# Antibody replacements at an acidic surface of a mycobacterial acyl carrier protein

The site on the meromycolate extension acyl carrier protein of Mycobacterium tuberculosis mixes nonpolar helical side chains with many aspartates and glutamates. An antibody must cover the nonpolar surface without burying unpaired carboxylates or crowding them with negative charge.

Target sequence: MPVTQEEIIAGIAEIIEEVTGIEPSEITPEKSFVDDLDIDSLSMVEIAVQTEDKYGVKIPDEDLAGLRTVGDVVAYIQKLEEENPEAAQALRAKIESENPDAVANVQARLEAESK

Starting antibody Fv: VH: EVQLVESGGGLVQPGGSLRLSCAASGFTGRYNLFNWVRQAPGKGLEWVGEILIIGEGDTTHYAESVKGRFTISRDDSKNSLYLQMNSLKTEDTAVYYCAREPFPGYDGDDDEPGFAPWGQGTTVTVSS VL: DIVMTQTPLSLSVTPGQPASISCKSSQSLLMGSGRIYLNWVLQKPGQSPQRLIYEASNRFSGVPDRFSGSGSGTDFTLKISRVEAEDVGVYYCMQLRSPKTFGQGTKLEIK

A model of the two together, with the target as the first chain:
């Protein structure tokens, strides 16, 4: 089963919280990393590196320039999953095996916030 | 090795404009962070702003004292960074440094964090 | 903005004696990742600034081991175990969150 938009948002929100301390409730797709979330430059690089590691991707330099918002990153990862369904299944298995508590915590937080 | 050379300083009247350059050579990798720092005569160091280069994009941050008046930009074809200074005030009088800020550990870069190298500085005097 | 407060602002030391410089931040510099956004910088007379310490306690390559740093939250200390003539200059702490800010500087002199 492919990783959903909600799961990707939750995963990115957890990375942002772990790096910066920003609450996941502030992380929505329209938020700009710099303009809305006010993330400092060192944290931006760490978030980018952790996101590539979590999702097993290397974003080409030309694509990276267009990823200004949380939603841009989510859409990019979803596009990669659609283009490679076998890689998407491997990614889900990797995430669940390496971070079982993180996945559960993010899912629980998203469910709580939707209430 | 990594080298930074500032230029473009000079004498300018209040309200005027000036563009500083920082020639930046020897950099590799997809993440590059550069800072502008100034030092007024007899005073301490003051951070002015930064540019984070991520691939073909960039983001900037500025000190409150210069927001709206100063703009950091780059020209990859010339391996150069710029500090455009508009609406200059006498309190902008300083030596201006550019400095690299290495990112610790993630892109194969063994450089330690912190500002290094620093350029030699270029002097801006804002006086009537 | 995060205010960085250094004490003392001036320090006169007999060669061979220790020196200690305090730096306090108005907010914690310990990030969620565990990184500490506090560096120390030295500006020798007539020179551009140079790096000394990163993440509160780690010496940059080429920095003598008589320099040491400590702290992890809001209170940071730079120590020089045995001051030498080449150590004269102004020492700054700086924080690396955004916007970045420096302490006022501590001028170290030999008496």
């Amino acid at each position: 089963m492919p990783v959903t938009q909600e799961e990707i948002i939750a995963g990115i929100a957890e990375i942002i919280e772990e790096v910066t301390g920003i609450e996941p409730s502030e992380i929505t797709p329209e938020k700009s990393f710099v303009d809305d979330l006010d993330i400092d430059s060192l944290s931006m690089v760490e978030i980018a590196v952790q996101t590539e590691d979590k999702y097993g991707v290397k974003i080409p330099d030309e694509d990276l320039a267009g990823l200004r918002t949380v939603g841009d990153v989510v859409a990019y990862i979803q596009k990669l999953e659609e283009e490679n369904p076998e890689a998407a299944q491997a990614l889900r298995a990797k995430i669940e095996s390496e971070n079982p508590d993180a996945v559960a915590n993010v899912q629980a937080r998203l469910e709580a916030e939707s209430k | 090795e990594v080298q930074l050379v500032e230029s473009g300083g000079g004498l300018v009247q209040p309200g005027g404009s000036l563009r500083l350059s920082c020639a930046a050579s020897g950099f590799t990798g997809r993440y590059n962070l550069f800072n502008w720092v100034r030092q007024a005569p007899g005073k301490g160091l003051e951070w002015v702003g930064e540019i984070l280069i991520i691939g073909e994009g960039d983001t900037t941050h500025y000190a409150e004292s210069v927001k709206g008046r100063f703009t950091i930009s780059r020209d990859d074809s010339k391996n150069s960074l710029y500090l455009q200074m508009n609406s200059l005030k006498t309190e902008d009088t300083a030596v201006y440094y550019c400095a690299r800020e290495p990112f610790p550990g993630y892109d194969g870069d063994d450089d330690e964090p912190g500002f290094a190298p620093w350029g030699q500085g270029t002097t801006v005097t804002v006086s009537s | 903005d995060i205010v960085m407060t250094q004490t003392p602002l001036s320090l006169s030391v007999t060669p061979g004696q220790p020196a200690s410089i305090s730096c306090k931040s108005s907010q914690s510099l310990l990030m969620g990742s565990g990184r500490i956004y506090l560096n120390w910088v030295l500006q020798k007379p007539g020179q551009s600034p140079q790096r000394l310490i990163y993440e509160a306690s780690n010496r940059f390559s080429g920095v003598p081991d008589r320099f040491s740093g400590s702290g992890s939250g809001t209170d940071f200390t730079l120590k020089i175990s045995r001051v030498e003539a080449e150590d004269v200059g102004v020492y700054y702490c700086m924080q690396l969150r955004s916007p970045k800010t420096f302490g006022q500087g501590t001028k170290l002199e030999i008496k």

All structures and binding changes here are computed predictions, not measurements. Numbering is sequential along each chain. Antibody residues are marked heavy or light, and unmarked residues belong to the target.

Initially, heavy Tyr31, Leu52 and Phe103 meet the target's Val45, while light Tyr37 and Leu96 rest against its Leu42. Heavy Arg30 and light Arg35 form salt bridges with nearby acids.

## Mutant 1

Heavy E101V with light G32Y, R97Y and S98L gives a predicted loss against the starting design. Light Tyr32 in CDR-L1 spreads across the target around Glu18 and Thr20. However, the shorter heavy Val101 scarcely reaches Leu42, and heavy framework residue His61 loses its hydrogen bond to the Ile39 backbone. These losses may outweigh the added peripheral packing.

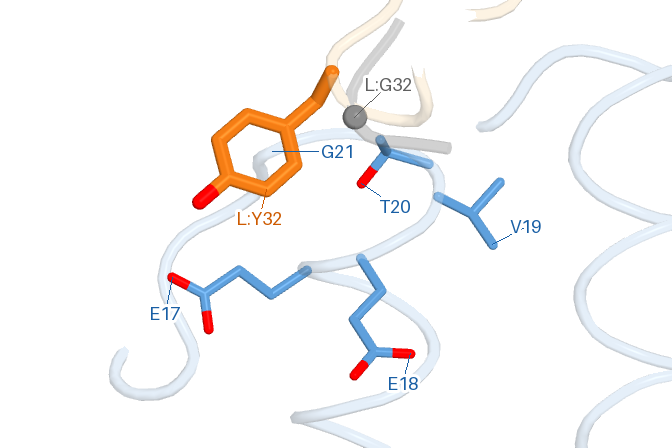
Light G32Y beside target Glu17 to Gly21, with the old side chain gray, the new one orange and target residues blue. The close-ups each come from a single predicted structure, whose polar contacts are dashed; a bond that most other predictions lack is treated as absent in the text.

## Mutant 2

Heavy Y31G and Y106W leave predicted affinity about the same, so the starting design stays. Removing the CDR-H1 ring gives up contact with Val45, Ala48 and Val49, but heavy Trp106 in CDR-H3 covers those residues and Leu64. One aromatic side chain apparently compensates for the other.

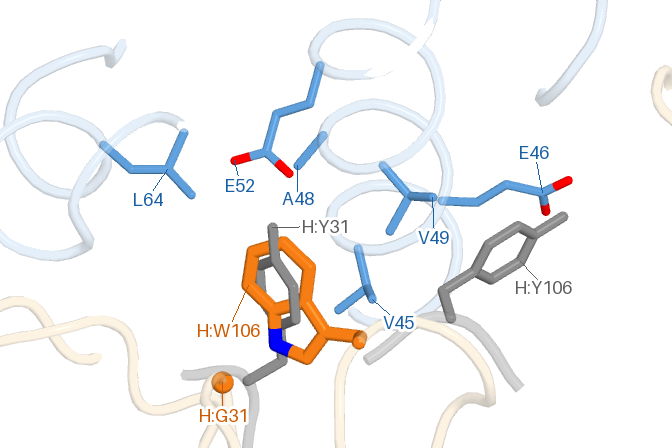
Heavy Y106W and Y31G near target Val45, Ala48, Val49 and Leu64.

## Mutant 3

Heavy Y31F and E56Y are predicted to diminish binding. Heavy Phe31 trades Ala48 for Leu64. In CDR-H2, heavy Tyr56 removes a negative charge near Glu62 but makes only glancing contact. Elsewhere, light Arg35 loses its salt bridge to Glu46, which may contribute to the decline.

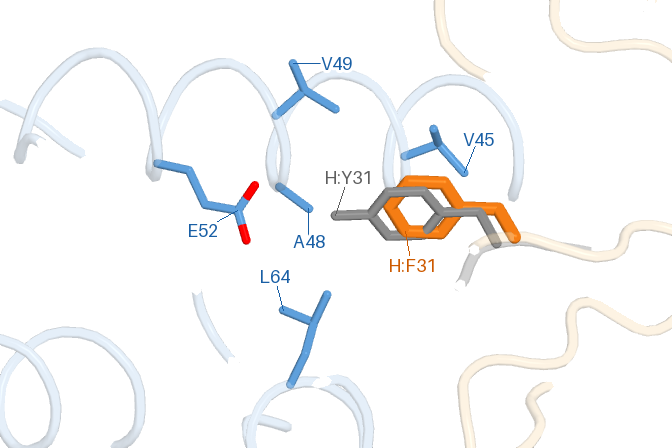
Heavy Y31F near target Val45, Ala48, Val49 and Leu64.

## Mutant 4

Heavy E56Y, F103I and G105F give a predicted gain, making this the best design so far. Heavy Tyr56 lies against Asp61 and Glu62 without glutamate's repulsion and adds a backbone-to-backbone hydrogen bond with Asp61. In CDR-H3, heavy Ile103 preserves contact with Leu42 and Val45, while heavy Phe105 reaches Val45 and Glu46 where glycine had no stable contact. Charge relief and added packing plausibly both help, although no replacement is isolated.

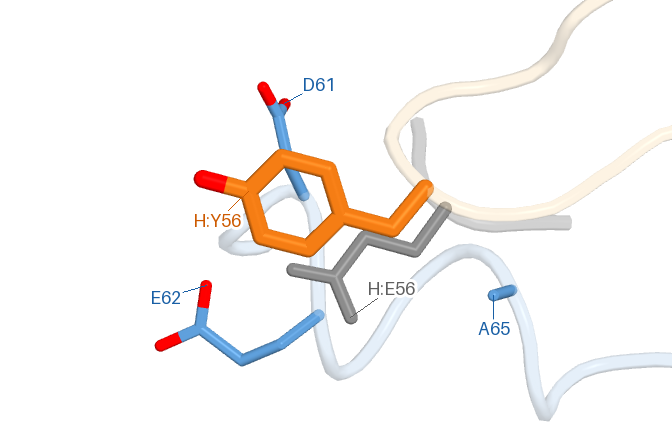
Heavy E56Y near target Asp61, Glu62 and Ala65.

## Mutant 5

Predicted affinity decreases with heavy I54K and Y56G plus light G32P and R35N. Heavy Lys54 puts a charge where isoleucine met nonpolar Leu64, and heavy Gly56 loses the packing and backbone bond at Asp61. Light Pro32 adds contact with Val19 and Thr20, while light Asn35 exchanges the Glu46 salt bridge for a hydrogen bond. The loosened CDR-H2 is a likely cost.

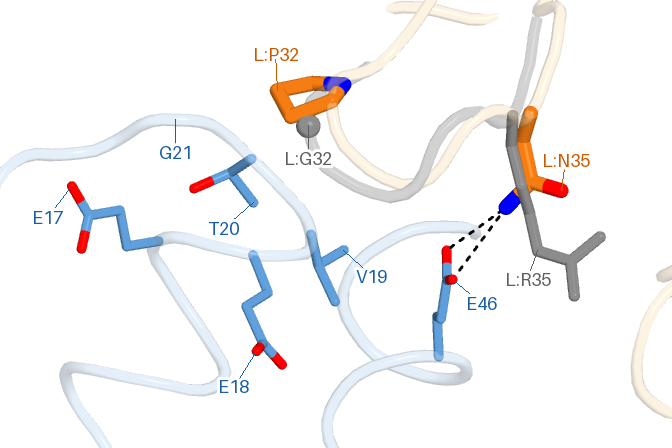
Light G32P and R35N near target Val19, Thr20 and Glu46.

## Mutant 6

Combining heavy Y56G and F105Y with light Y37H and S98N produces a predicted loss. Heavy Gly56 again retains little contact, and heavy Tyr105 trades Val45 for Val49. The smaller light His37 reproduces neither tyrosine's packing against Leu42 nor its hydrogen bonds to Ser43. Heavy Arg30 also loses its Glu52 salt bridge, so several causes are plausible.

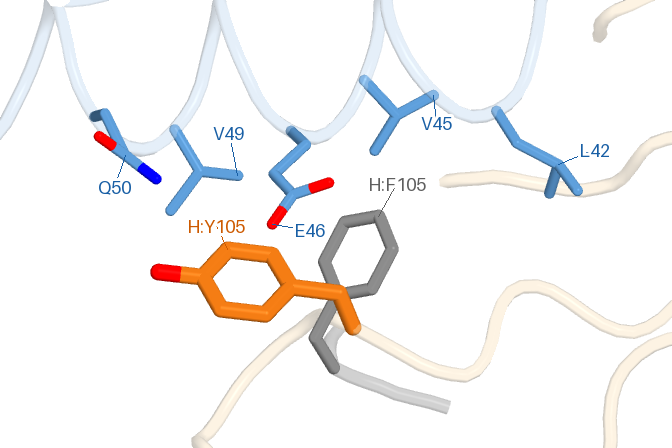
Heavy F105Y near target Val45, Glu46 and Val49.

## Mutant 7

Heavy G55L with light S98N is predicted to diminish binding. Heavy Leu55 reaches Met44 and Leu64, and light Asn98 in CDR-L3 adds a hydrogen bond to Asp38. Meanwhile, heavy Ile54 leaves Leu64 and heavy Tyr56 stops packing against Asp61. The added bulk may displace useful neighbors within CDR-H2.

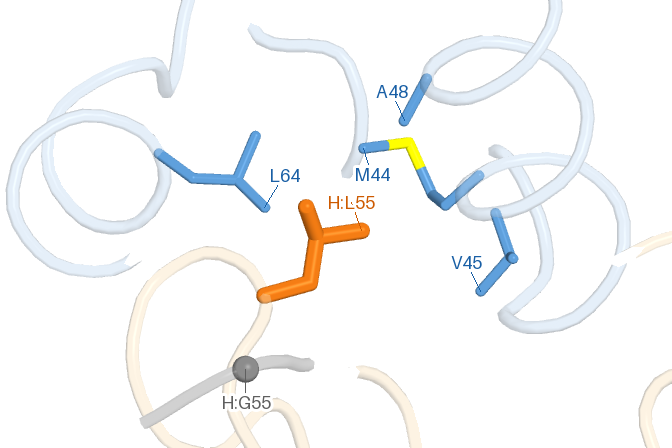
Heavy G55L near target Met44 and Leu64, with the old binder overlaid on the new pose.

## Mutant 8

Heavy L52S and light L96F bring a large predicted loss. Heavy Ser52 only grazes Ser41 and Val45, and light Phe96 in CDR-L3 loses leucine's contact with Leu42. The antibody shifts on the target, and heavy Arg30 loses its bonds to Ile59 and Asp61. Shrinking one leucine and enlarging the other probably spoils a close fit, though their effects cannot be separated.

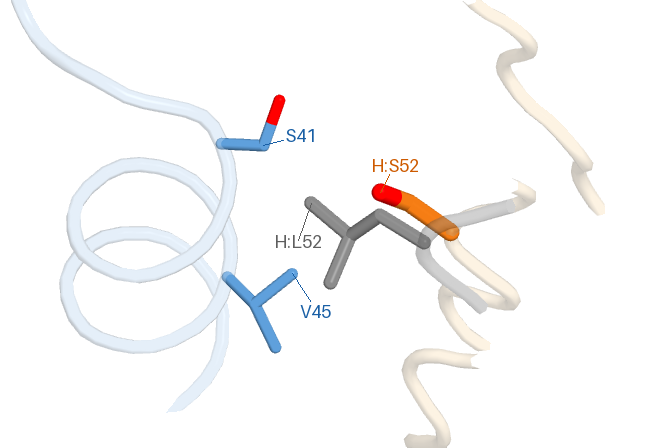
Heavy L52S near target Ser41 and Val45, with the old binder overlaid on the new pose.

## Mutant 9

With heavy Y56K and light M31S, R35K and Y37F, predicted affinity is essentially unchanged, and mutant 4 remains the best design so far. Heavy Lys56 keeps tyrosine's packing and backbone bond, suggesting that a ring is unnecessary there. Light Lys35 preserves the Glu46 salt bridge. Light Phe37 still covers Leu42 but loses the Ser43 hydrogen bonds, which seem dispensable or compensated here.

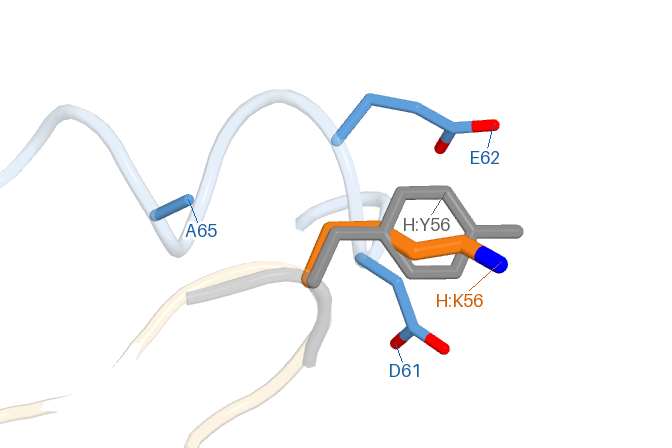
Heavy Y56K near target Asp61, Glu62 and Ala65.

## Mutant 10

Heavy R30Y, I54M and I103F with light S33F decrease predicted affinity. Heavy Tyr30 rests against Lys58, giving up arginine's salt bridges to Glu52 and Asp61 and its hydrogen bond to the Ile59 backbone. Heavy Met54 and light Phe33 add packing, but the latter forfeits hydrogen bonds to Glu18 and Glu46. The extra nonpolar contact apparently cannot replace these polar interactions.

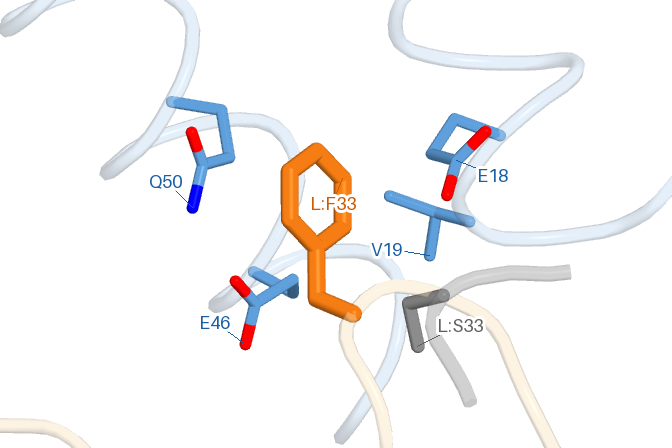
Light S33F near target Glu18, Val19, Glu46 and Gln50.

## Mutant 11

Heavy F105Y with light Y37N and L96S is predicted to diminish binding sharply. Light Asn37 and Ser96, both small and polar, make no lasting target contact. Heavy Tyr105 again leaves Val45, and heavy His61 loses Val34, Ile39 and Asp40. Stripping the light chain's packing from Leu42 is a likely cause.

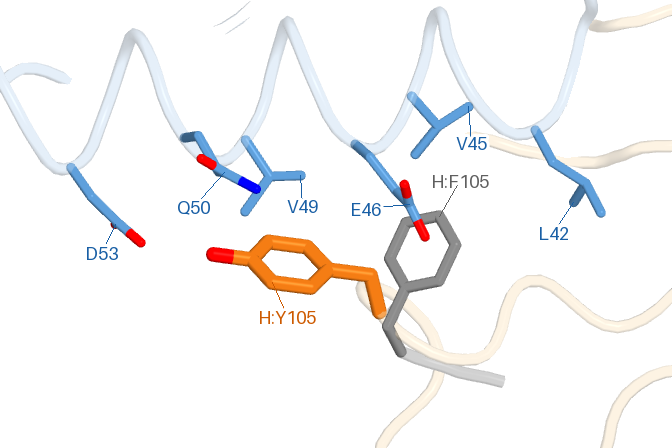
Heavy F105Y near target Val45, Glu46, Val49 and Gln50.

## Mutant 12

Predicted affinity increases with heavy I54M and D58S, and both are carried forward. Heavy Met54 meets Leu64 as isoleucine did, and heavy position 58 has no stable target contact before or after, so the contacts do not explain the gain. Removing a negative charge from CDR-H2 may ease long-range repulsion from this acidic target.

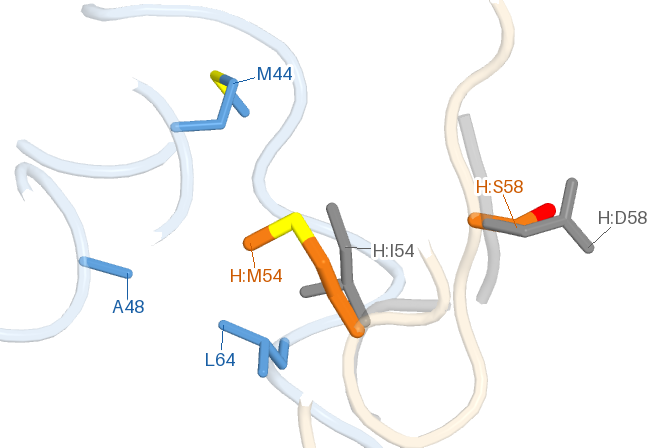
Heavy I54M and D58S with target Met44, Ala48 and Leu64.

## Mutant 13

Heavy Y31F with light G32P, R35H and Y37R is predicted to boost binding slightly, giving a new best design so far. Light Arg37 forms salt bridges with Asp40 and Glu46 while retaining Leu42 packing and a Ser43 hydrogen bond. Its aliphatic stem and charged tip seem suited to this mixed surface. Heavy Phe31 adds Leu64, and light Pro32 settles against Val19 and Thr20. Losses may limit the benefit: light His35 no longer pairs with Glu46, nor heavy Arg30 with Asp61.

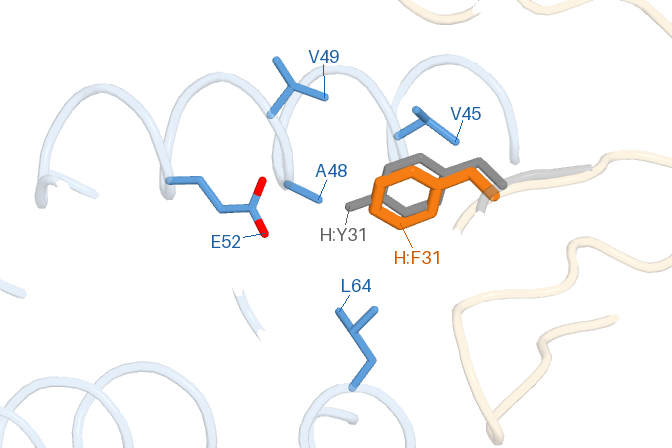
Heavy Y31F near target Val45, Ala48 and Leu64.

## Mutant 14

Heavy F31Y and G114K with light M31Q and R37L give a predicted loss. Light Leu37 has neither of arginine's salt bridges and only brushes Leu42, probably the main cost. Heavy Tyr31 loses Leu64, and heavy Lys114 finds no stable target partner. New hydrogen bonds from light Gln31 to Val19 and Ser43 appear insufficient to compensate.

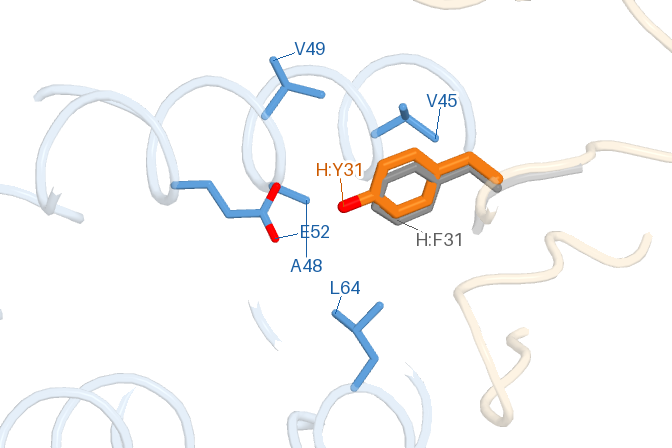
Heavy F31Y near target Val45, Ala48 and Leu64.

## The final design and what the target favors

Mutant 13 is the overall best, with a large predicted gain over the start and a confidently modelled interface. It carries heavy Y31F, I54M, E56Y, D58S, F103I and G105F, with light G32P, R35H and Y37R.

Final sequence: VH: EVQLVESGGGLVQPGGSLRLSCAASGFTGRFNLFNWVRQAPGKGLEWVGEILIMGYGSTTHYAESVKGRFTISRDDSKNSLYLQMNSLKTEDTAVYYCAREPIPFYDGDDDEPGFAPWGQGTTVTVSS VL: DIVMTQTPLSLSVTPGQPASISCKSSQSLLMPSGHIRLNWVLQKPGQSPQRLIYEASNRFSGVPDRFSGSGSGTDFTLKISRVEAEDVGVYYCMQLRSPKTFGQGTKLEIK

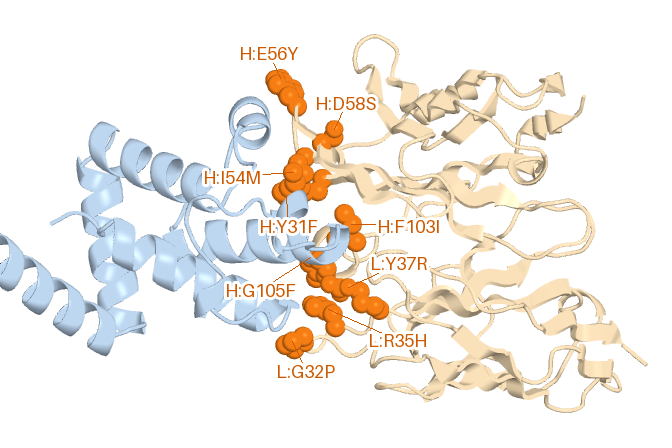
The final complex, with the target pale blue, the binder pale orange and side chains that differ from the start as orange spheres.

Every mutant combines replacements, so positional preferences are inferences. Context matters: heavy Y31F, I54M and E56Y and light G32P each occur in both predicted gains and predicted losses.

The predictions favor close nonpolar packing over target Leu42 and Val45, supplied by leucines at heavy 52 and light 96, a hydrophobic residue at heavy 103 and phenylalanine at heavy 105. An aromatic ring at heavy 31 or 106 extends that cover to Ala48. For the surrounding acids, they favor arginine at heavy 30 and light 37, and a CDR-H2 with less negative charge whose position 56 still lies against Asp61 and Glu62. Heavy His61 supports the interface at the Ile39 backbone.

The predictions disfavor combinations that resize the two leucines, put glycine at heavy 56, or place a side chain too short to cover Leu42 at light 37. They also disfavor added bulk that costs existing packing, salt bridges or backbone hydrogen bonds.